Interviewer: How does a binder cover a hydrophobic patch that has acidic side chains on one side and a strand's exposed backbone on the other? That is the problem posed by this site on a Sesamum protein, a plant bHLH transcription factor ACT-like domain-containing protein.

The target sequence is: MDASLYLYKLRLQVEAIQKYYHYLINHIQEVKVDKVAGTEYILVKVRCKKSEELLVSILEAFEEMNVNVVEAKLGNCDNLFRVEAILHPHHHDIDATILHQALLSLIQTQTHT

The starting design, an 89-residue minibinder, is: GEEEEEELEEAREDLEEAIEEEEPDSPLAQFLREMLEGVERALRPGYSRGEIRRIKRRLKRLFLEVNIESADLIRKIARVFRVLRRAAR

Predicted structure:
Amino acid sequence: MDASLYLYKLRLQVEAIQKYYHYLINHIQEVKVDKVAGTEYILVKVRCKKSEELLVSILEAFEEMNVNVVEAKLGNCDNLFRVEAILHPHHHDIDATILHQALLSLIQTQTHT
Amino acid sequence: GEEEEEELEEAREDLEEAIEEEEPDSPLAQFLREMLEGVERALRPGYSRGEIRRIKRRLKRLFLEVNIESADLIRKIARVFRVLRRAAR
Repeated sequence: MDASLYLYKLRLQVEAIQKYYHYLINHIQEVKVDKVAGTEYILVKVRCKKSEELLVSILEAFEEMNVNVVEAKLGNCDNLFRVEAILHPHHHDIDATILHQALLSLIQTQTHT
Repeated sequence: GEEEEEELEEAREDLEEAIEEEEPDSPLAQFLREMLEGVERALRPGYSRGEIRRIKRRLKRLFLEVNIESADLIRKIARVFRVLRRAAR
């Protein structure tokens, strides 16, 4: 086998995989909300396509639900943003399921418009 | 109102503290200075509701270009967006 041709084919394959990986990252969303066992802390992880309104809407939702942001990281890269947070609700009437459904609703609303 | 003005003044103080703690040339410091300008504009007598809405829109775009790892800063930013929303109502 010609080594130069083989290397060229490998380079094309790597470029195709990188392009496909980039496409997947831009179109795959992740919304994870979990209660930390034995505590009242709620872990939130959001990764989705950037949207001018979504990031602010997420922060506004935290305020409207009266959850305290104990830890948080906000990262922006290419077409994606990431929010990772540890939340402490002021009252036991806010749980991970309610928060998860609220975040999914926000993301779905933004992706349709 | 006096209550809205007090909230804007508190937001201004929060931003001034946050800016002082950041590297002056960082994208985050620039974003915070743009937020401060918006708050200061809303504190001027006779400010335009439409002007604040335009500033908010620009801030939302700039927000997508920064990285933040401080919960305290994120809470301050959320407060600023809240007071600007009220000023633009």

Designer: The binder meets the site with its third and fourth helices and the loop between them. All structures and binding outcomes here are computed predictions, not measurements.

Interviewer: Leu64, in the binder's third helix, rests against target Lys50, Ser51, Glu52 and Leu55, and its backbone hydrogen-bonds to Lys50. What is the expected outcome of L64A?

Designer: Probably unchanged binding, so leucine stays. Alanine gives up that packing and bonds through its backbone to target Asn76, suggesting the larger side chain is dispensable.

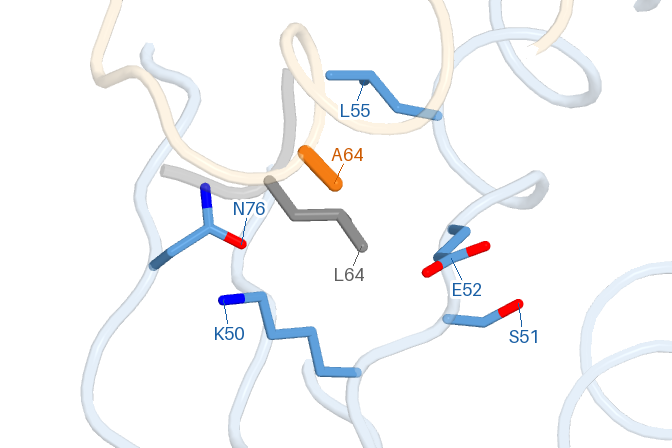
L64A, with the old side chain gray, the new one orange, and target Lys50, Ser51, Glu52, Leu55 and Asn76 blue. Throughout, dashed lines are the polar contacts of just the one model drawn; the discussion ignores those that don't recur across predictions.

Interviewer: Asn67, in the binder's loop, hydrogen-bonds to the backbone of target Asn76. Predict the consequence of N67Q for engagement.

Designer: Probably weaker engagement. Glutamine only grazes the target from Leu74 to Cys77, and binder Val66 also loses its bond to Asn76. The extra methylene may push the amide out of position.

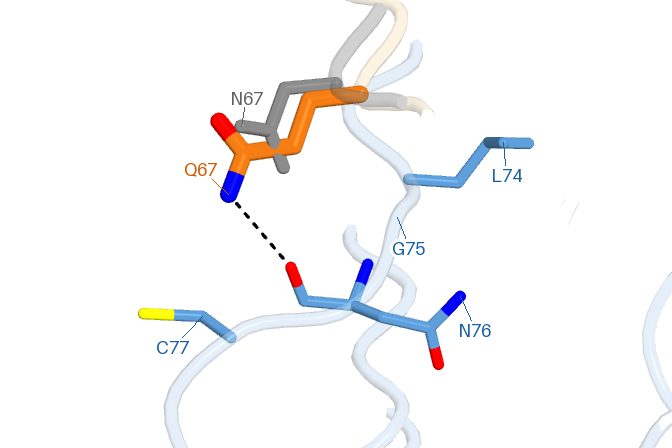
N67Q beside target Leu74, Gly75, Asn76 and Cys77.

Interviewer: Arg75, in the binder's fourth helix, hydrogen-bonds to the backbone of target Val69. What consequence does R75T have?

Designer: Essentially none is predicted. Threonine merely brushes that valine, so the hydrogen bond appears optional.

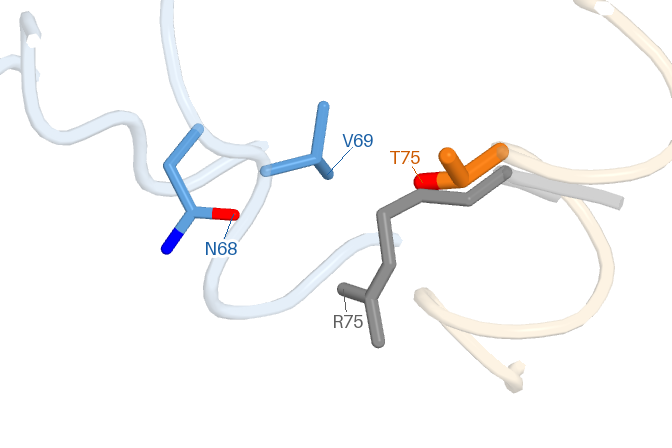
R75T near target Asn68 and Val69.

Interviewer: What's the outcome of R75Y, replacing that same backbone-bonding arginine?

Designer: A large predicted reduction. Tyrosine finds no lasting contact with the target. Since threonine loses the bond harmlessly, the bulky ring may be the trouble, though the contacts don't show how.

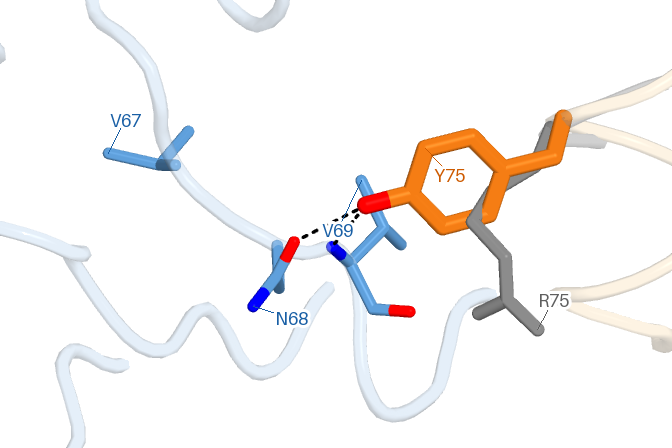
R75Y with target Val67, Asn68 and Val69.

Interviewer: Ala78, in the same binder helix, touches target Leu59. In short, what is the expected effect of A78R?

Designer: It is expected to diminish binding. Arginine still touches Leu59 and binder Asn67 gains contact with target Gly75, but binder Ala71 loses target Val69. A long, charged side chain may shift how the helix sits.

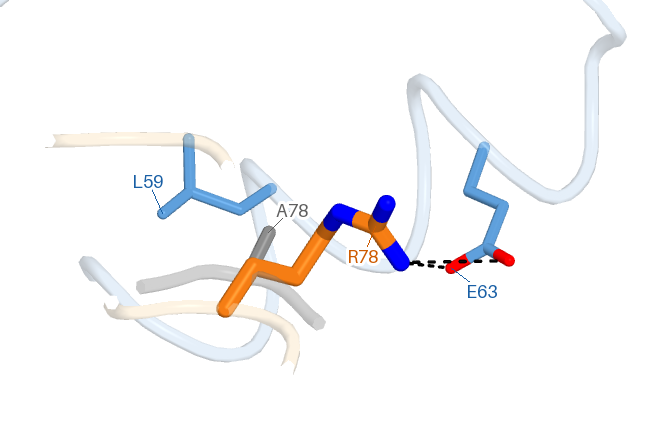
A78R near target Leu59 and Glu63.

Interviewer: Ala71, early in the binder's fourth helix, sits against target Val69 and Glu71. Does A71N improve recognition?

Designer: No, predicted recognition worsens sharply. This candidate has no reliable bound arrangement, so crowding against the strand is only a guess at the cause.

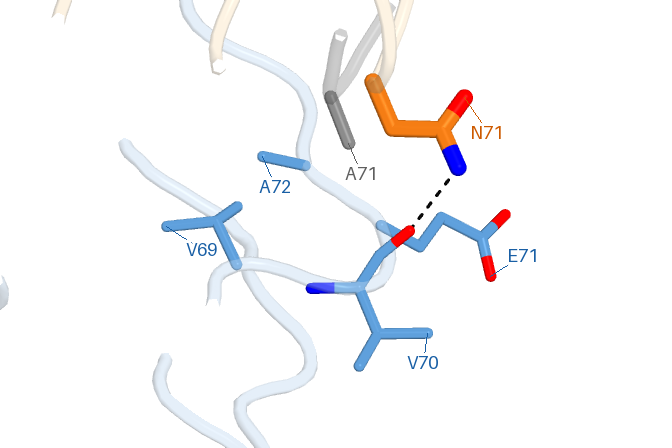
A71N with target Val69, Val70, Glu71 and Ala72.

Interviewer: Returning to binder Ala78 and its contact with target Leu59, what outcome is expected of A78Q?

Designer: Probably improved binding, making this the best design so far. Glutamine keeps the packing and hydrogen-bonds to the Leu59 backbone, while binder Ala71 gains contact with target Val70. A neutral amide seems to suit this spot where arginine does not.

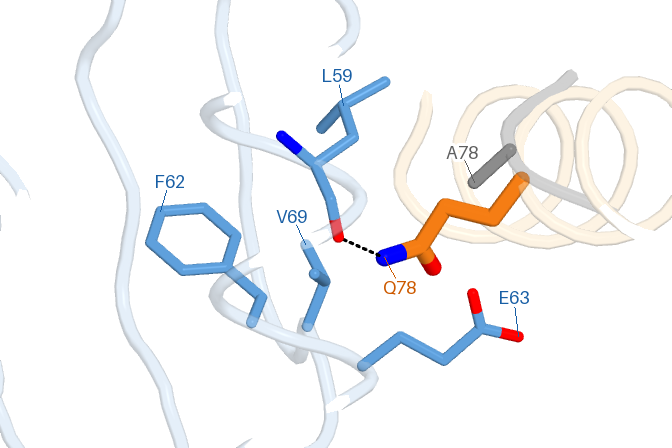
A78Q among target Leu59, Phe62, Glu63 and Val69.

Interviewer: With A78Q carried forward, take Glu20 in the binder's first helix, which has no persistent target contact. Predict the consequence of E20A.

Designer: Probably no change in engagement. Alanine makes no steady contact either, as befits a position away from the interface.

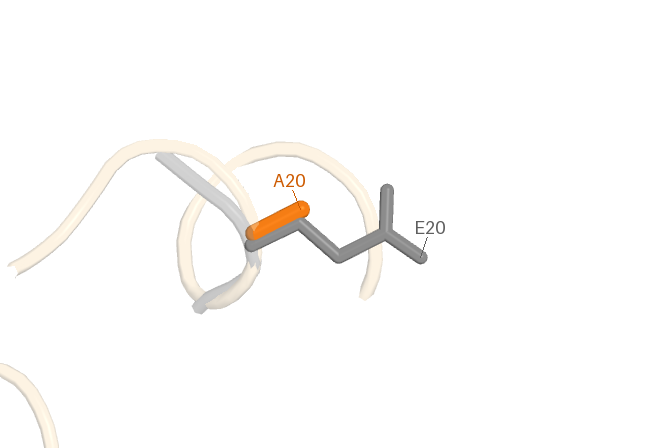
E20A, with no target residue close enough to draw.

Interviewer: Binder Ala71 now nestles against target Val69, Val70 and Glu71. What does A71S do to binding?

Designer: Predicted binding becomes weaker. Serine hydrogen-bonds to the Val70 backbone but packs only against Glu71. Binder Ile74 also loses target Leu59, and binder Glu65 its salt bridge to target Lys50. The new bond apparently cannot repay the disturbed fit.

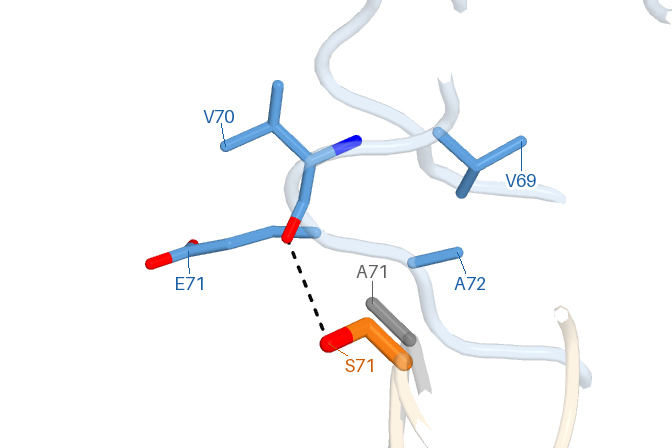
A71S beside target Val69, Val70, Glu71 and Ala72.

Interviewer: That Glu65, in the binder's third helix, pairs with target Lys50 in the best design so far. What's the outcome of E65R?

Designer: No meaningful shift is predicted. Arginine finds no stable partner, suggesting that this salt bridge contributes little.

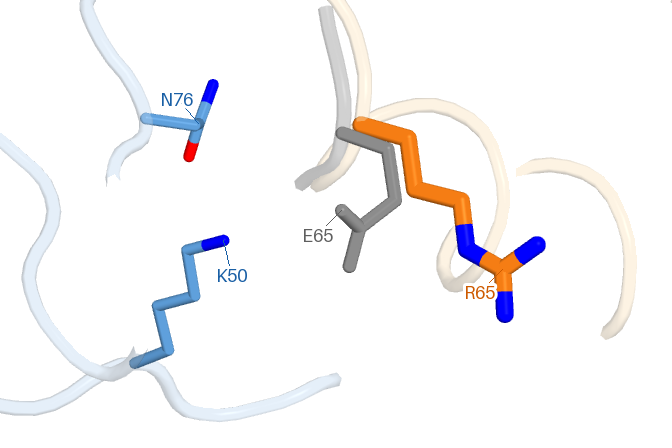
E65R near target Lys50 and Asn76.

Interviewer: Ile68, in the binder's loop, lies against target Leu74, and their backbones share a hydrogen bond. Briefly, what should I68F do?

Designer: It is expected to have no real effect. Phenylalanine keeps both interactions. Among other shifts, binder Ser70 gains a backbone bond with target Ala72 while binder Ile74 loses target Leu74, so gains and losses may cancel.

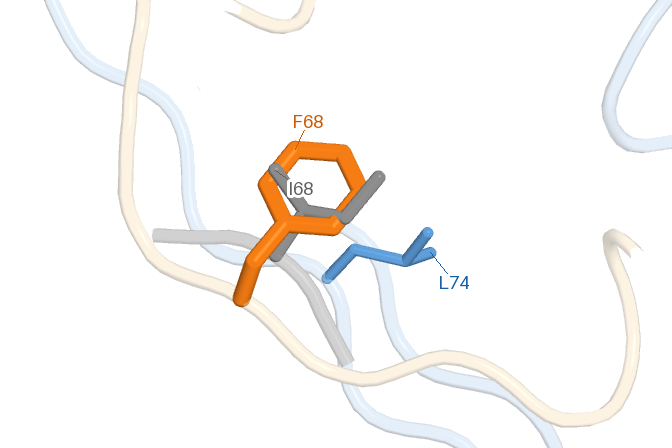
I68F beside target Leu74.

Interviewer: Phe81, in the binder's fourth helix, covers target Val56. Does F81R improve recognition?

Designer: No, modelled recognition is far worse. Arginine trades that packing for a salt bridge with target Glu60. Binder Lys60 also loses target Val56, and binder Phe63 loses target Leu74. An ion pair seems a poor substitute for hydrophobic cover here.

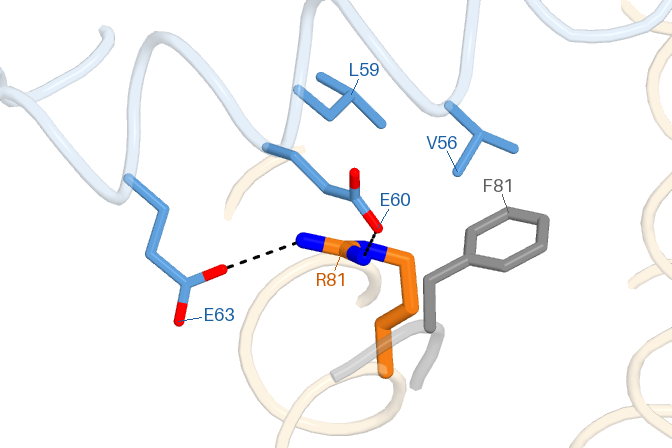
F81R with target Val56, Leu59, Glu60 and Glu63.

Interviewer: Phe63, in the binder's third helix, contacts target Leu55, Val56, Leu59 and Leu74. What is the expected outcome of F63E?

Designer: Probably unchanged binding, and phenylalanine stays. Glutamate hydrogen-bonds to the target backbone from Glu53 through Val56. A carboxylate can cap the free amides at the start of a helix, which may offset the lost aromatic packing.

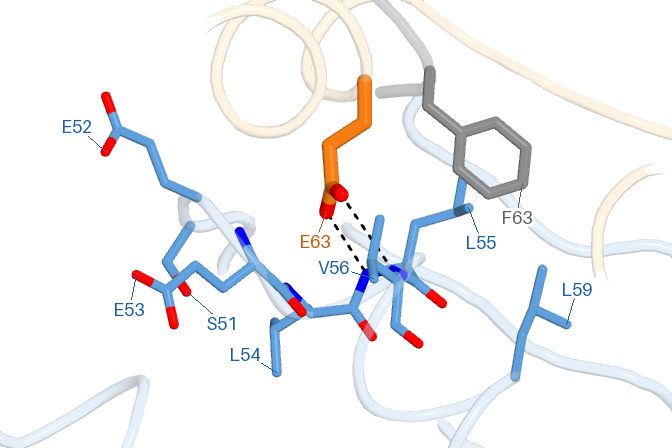
F63E beside target Ser51 through Val56, and Leu59.

Interviewer: Ile74, in the binder's fourth helix, touches target Leu59 and Leu74. Predict the consequence of I74V.

Designer: Probably stronger engagement, and this candidate becomes the best design so far. Valine keeps both leucines and adds target Val69 and Ala72. Being one carbon smaller may let it settle closer to the strand.

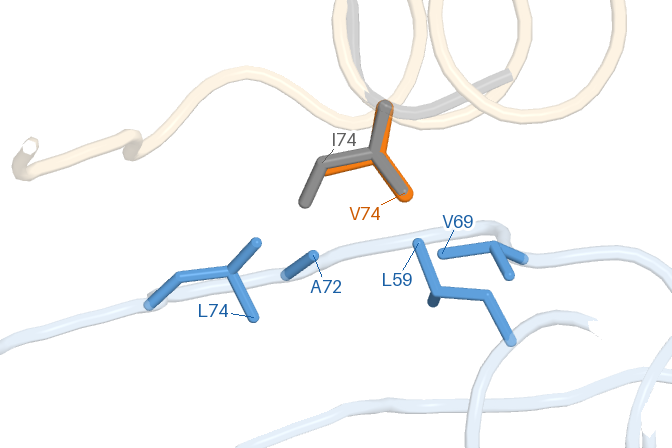
I74V among target Leu59, Val69, Ala72 and Leu74.

Interviewer: In I74V+A78Q, binder Asn67 still bonds to the backbone of target Asn76. What consequence does N67D have?

Designer: Predicted binding is about the same. Aspartate keeps the bond. Taken with the glutamine result, that suggests length matters more than charge here.

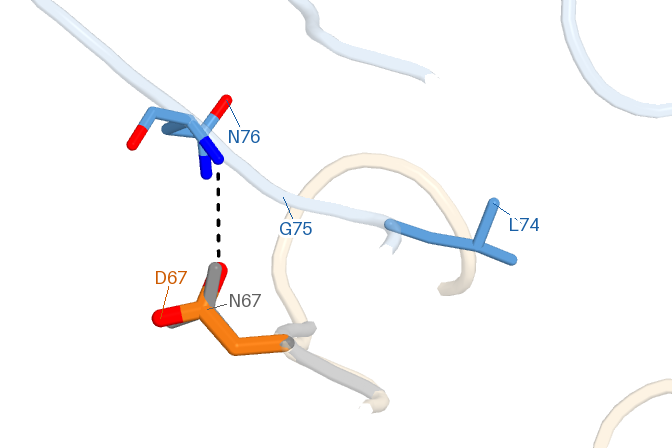
N67D beside target Leu74, Gly75 and Asn76.

Interviewer: Binder Leu64 now touches target Ser51, Glu52 and Phe81, with its backbone bonded to target Asn76. What's the outcome of L64A in this setting?

Designer: Again, no meaningful predicted shift. The packing goes, the backbone bond survives, and binder Arg85 gains a salt bridge to target Glu63. The leucine side chain still looks optional.

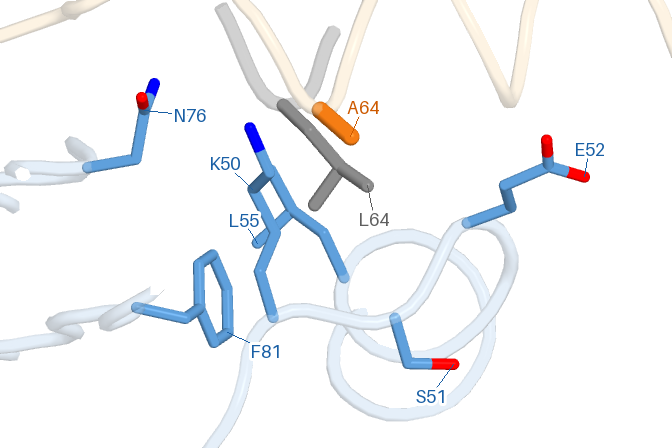
L64A with target Lys50, Ser51, Glu52, Leu55, Asn76 and Phe81.

Interviewer: Glu69, in the binder's loop, leans on target Lys73. What is expected of E69D?

Designer: No appreciable effect is expected. Aspartate keeps that contact, so either length seems to serve, although binder Glu65 loses its pairing with target Lys50.

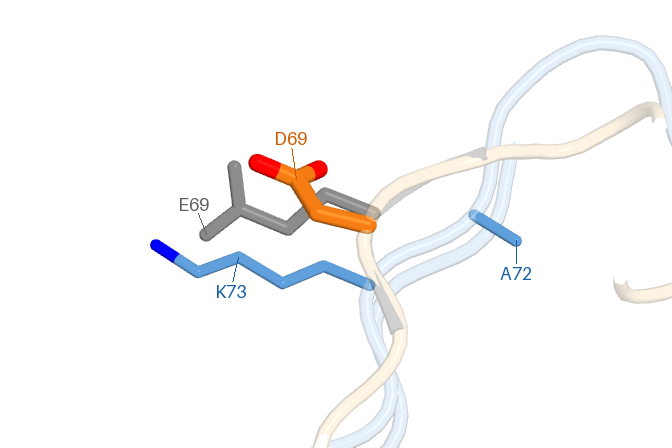
E69D near target Ala72 and Lys73.

Interviewer: Binder Ala71 remains against target Val69, Val70 and Glu71. Does A71K improve recognition?

Designer: No, predicted recognition falls steeply. Lysine retains only Val70 and forms no salt bridge with Glu71. As with asparagine and serine, the likely explanation is a snug spot that suits a methyl group.

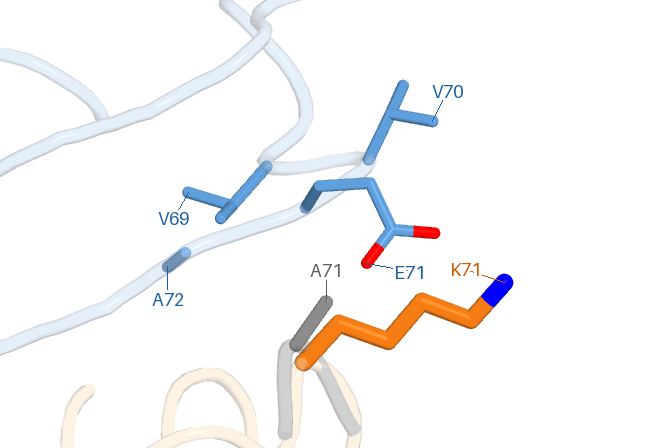
A71K with target Val69, Val70, Glu71 and Ala72.

Interviewer: Arg82, in the binder's fourth helix, forms a salt bridge with target Glu63. What is the expected outcome of R82L?

Designer: Probably diminished binding. Leucine scarcely reaches the glutamate and cannot pair with its charge, suggesting that this salt bridge matters.

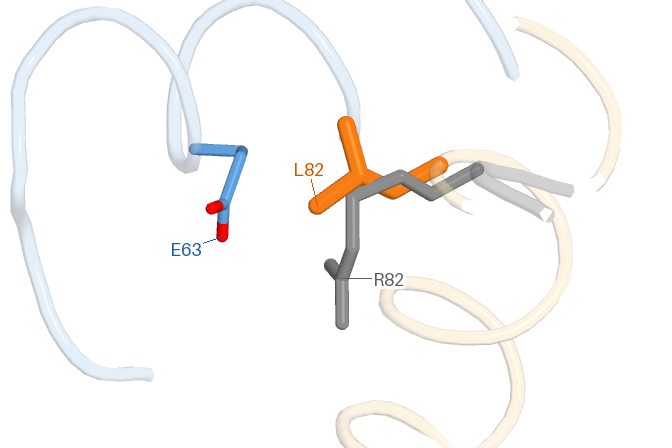
R82L near target Glu63.

Interviewer: Which design is best overall?

Designer: The one carrying the mutations I74V+A78Q. Its predicted binding is far better than the starting design's, and its interface is modelled with confidence.

Its sequence is: GEEEEEELEEAREDLEEAIEEEEPDSPLAQFLREMLEGVERALRPGYSRGEIRRIKRRLKRLFLEVNIESADLVRKIQRVFRVLRRAAR

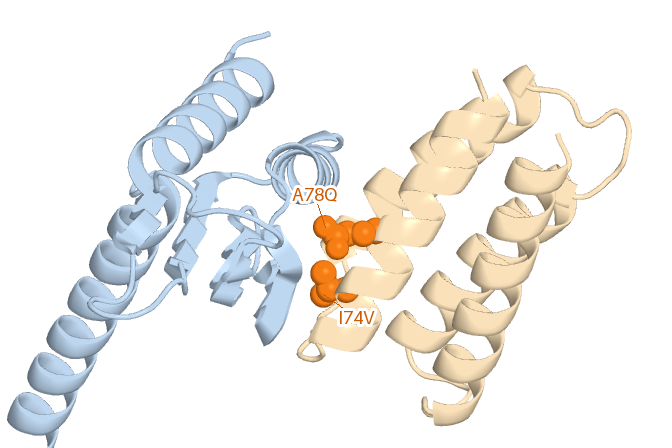
The final complex, with the target pale blue, the binder pale orange, and binder Val74 and Gln78 as orange spheres.

Interviewer: So what does this target want from a binder?

Designer: The predictions favor a closely fitted fourth helix. That means a tiny Ala71 against the target's strand, a compact Val74 between strand and helix, Gln78 bonding to the backbone of target Leu59, and hydrophobic Phe81 over target Val56. Binder Arg82 supplies a positive charge for target Glu63.

In the binder's loop, they favor a short asparagine or aspartate at 67, while isoleucine or phenylalanine at 68 preserves backbone pairing with target Leu74. The third helix is more forgiving where tested: binder position 63 accepts aromatic packing or backbone hydrogen bonding, and 64 and 65 tolerate change.

They argue against enlarging binder position 71, lengthening 67, placing tyrosine at 75, or swapping the charge at 82 for leucine. They also disfavor arginine at 78 or 81: although the neighboring target helix is acidic, added positive charge does not appear to replace a good fit over its hydrophobic residues.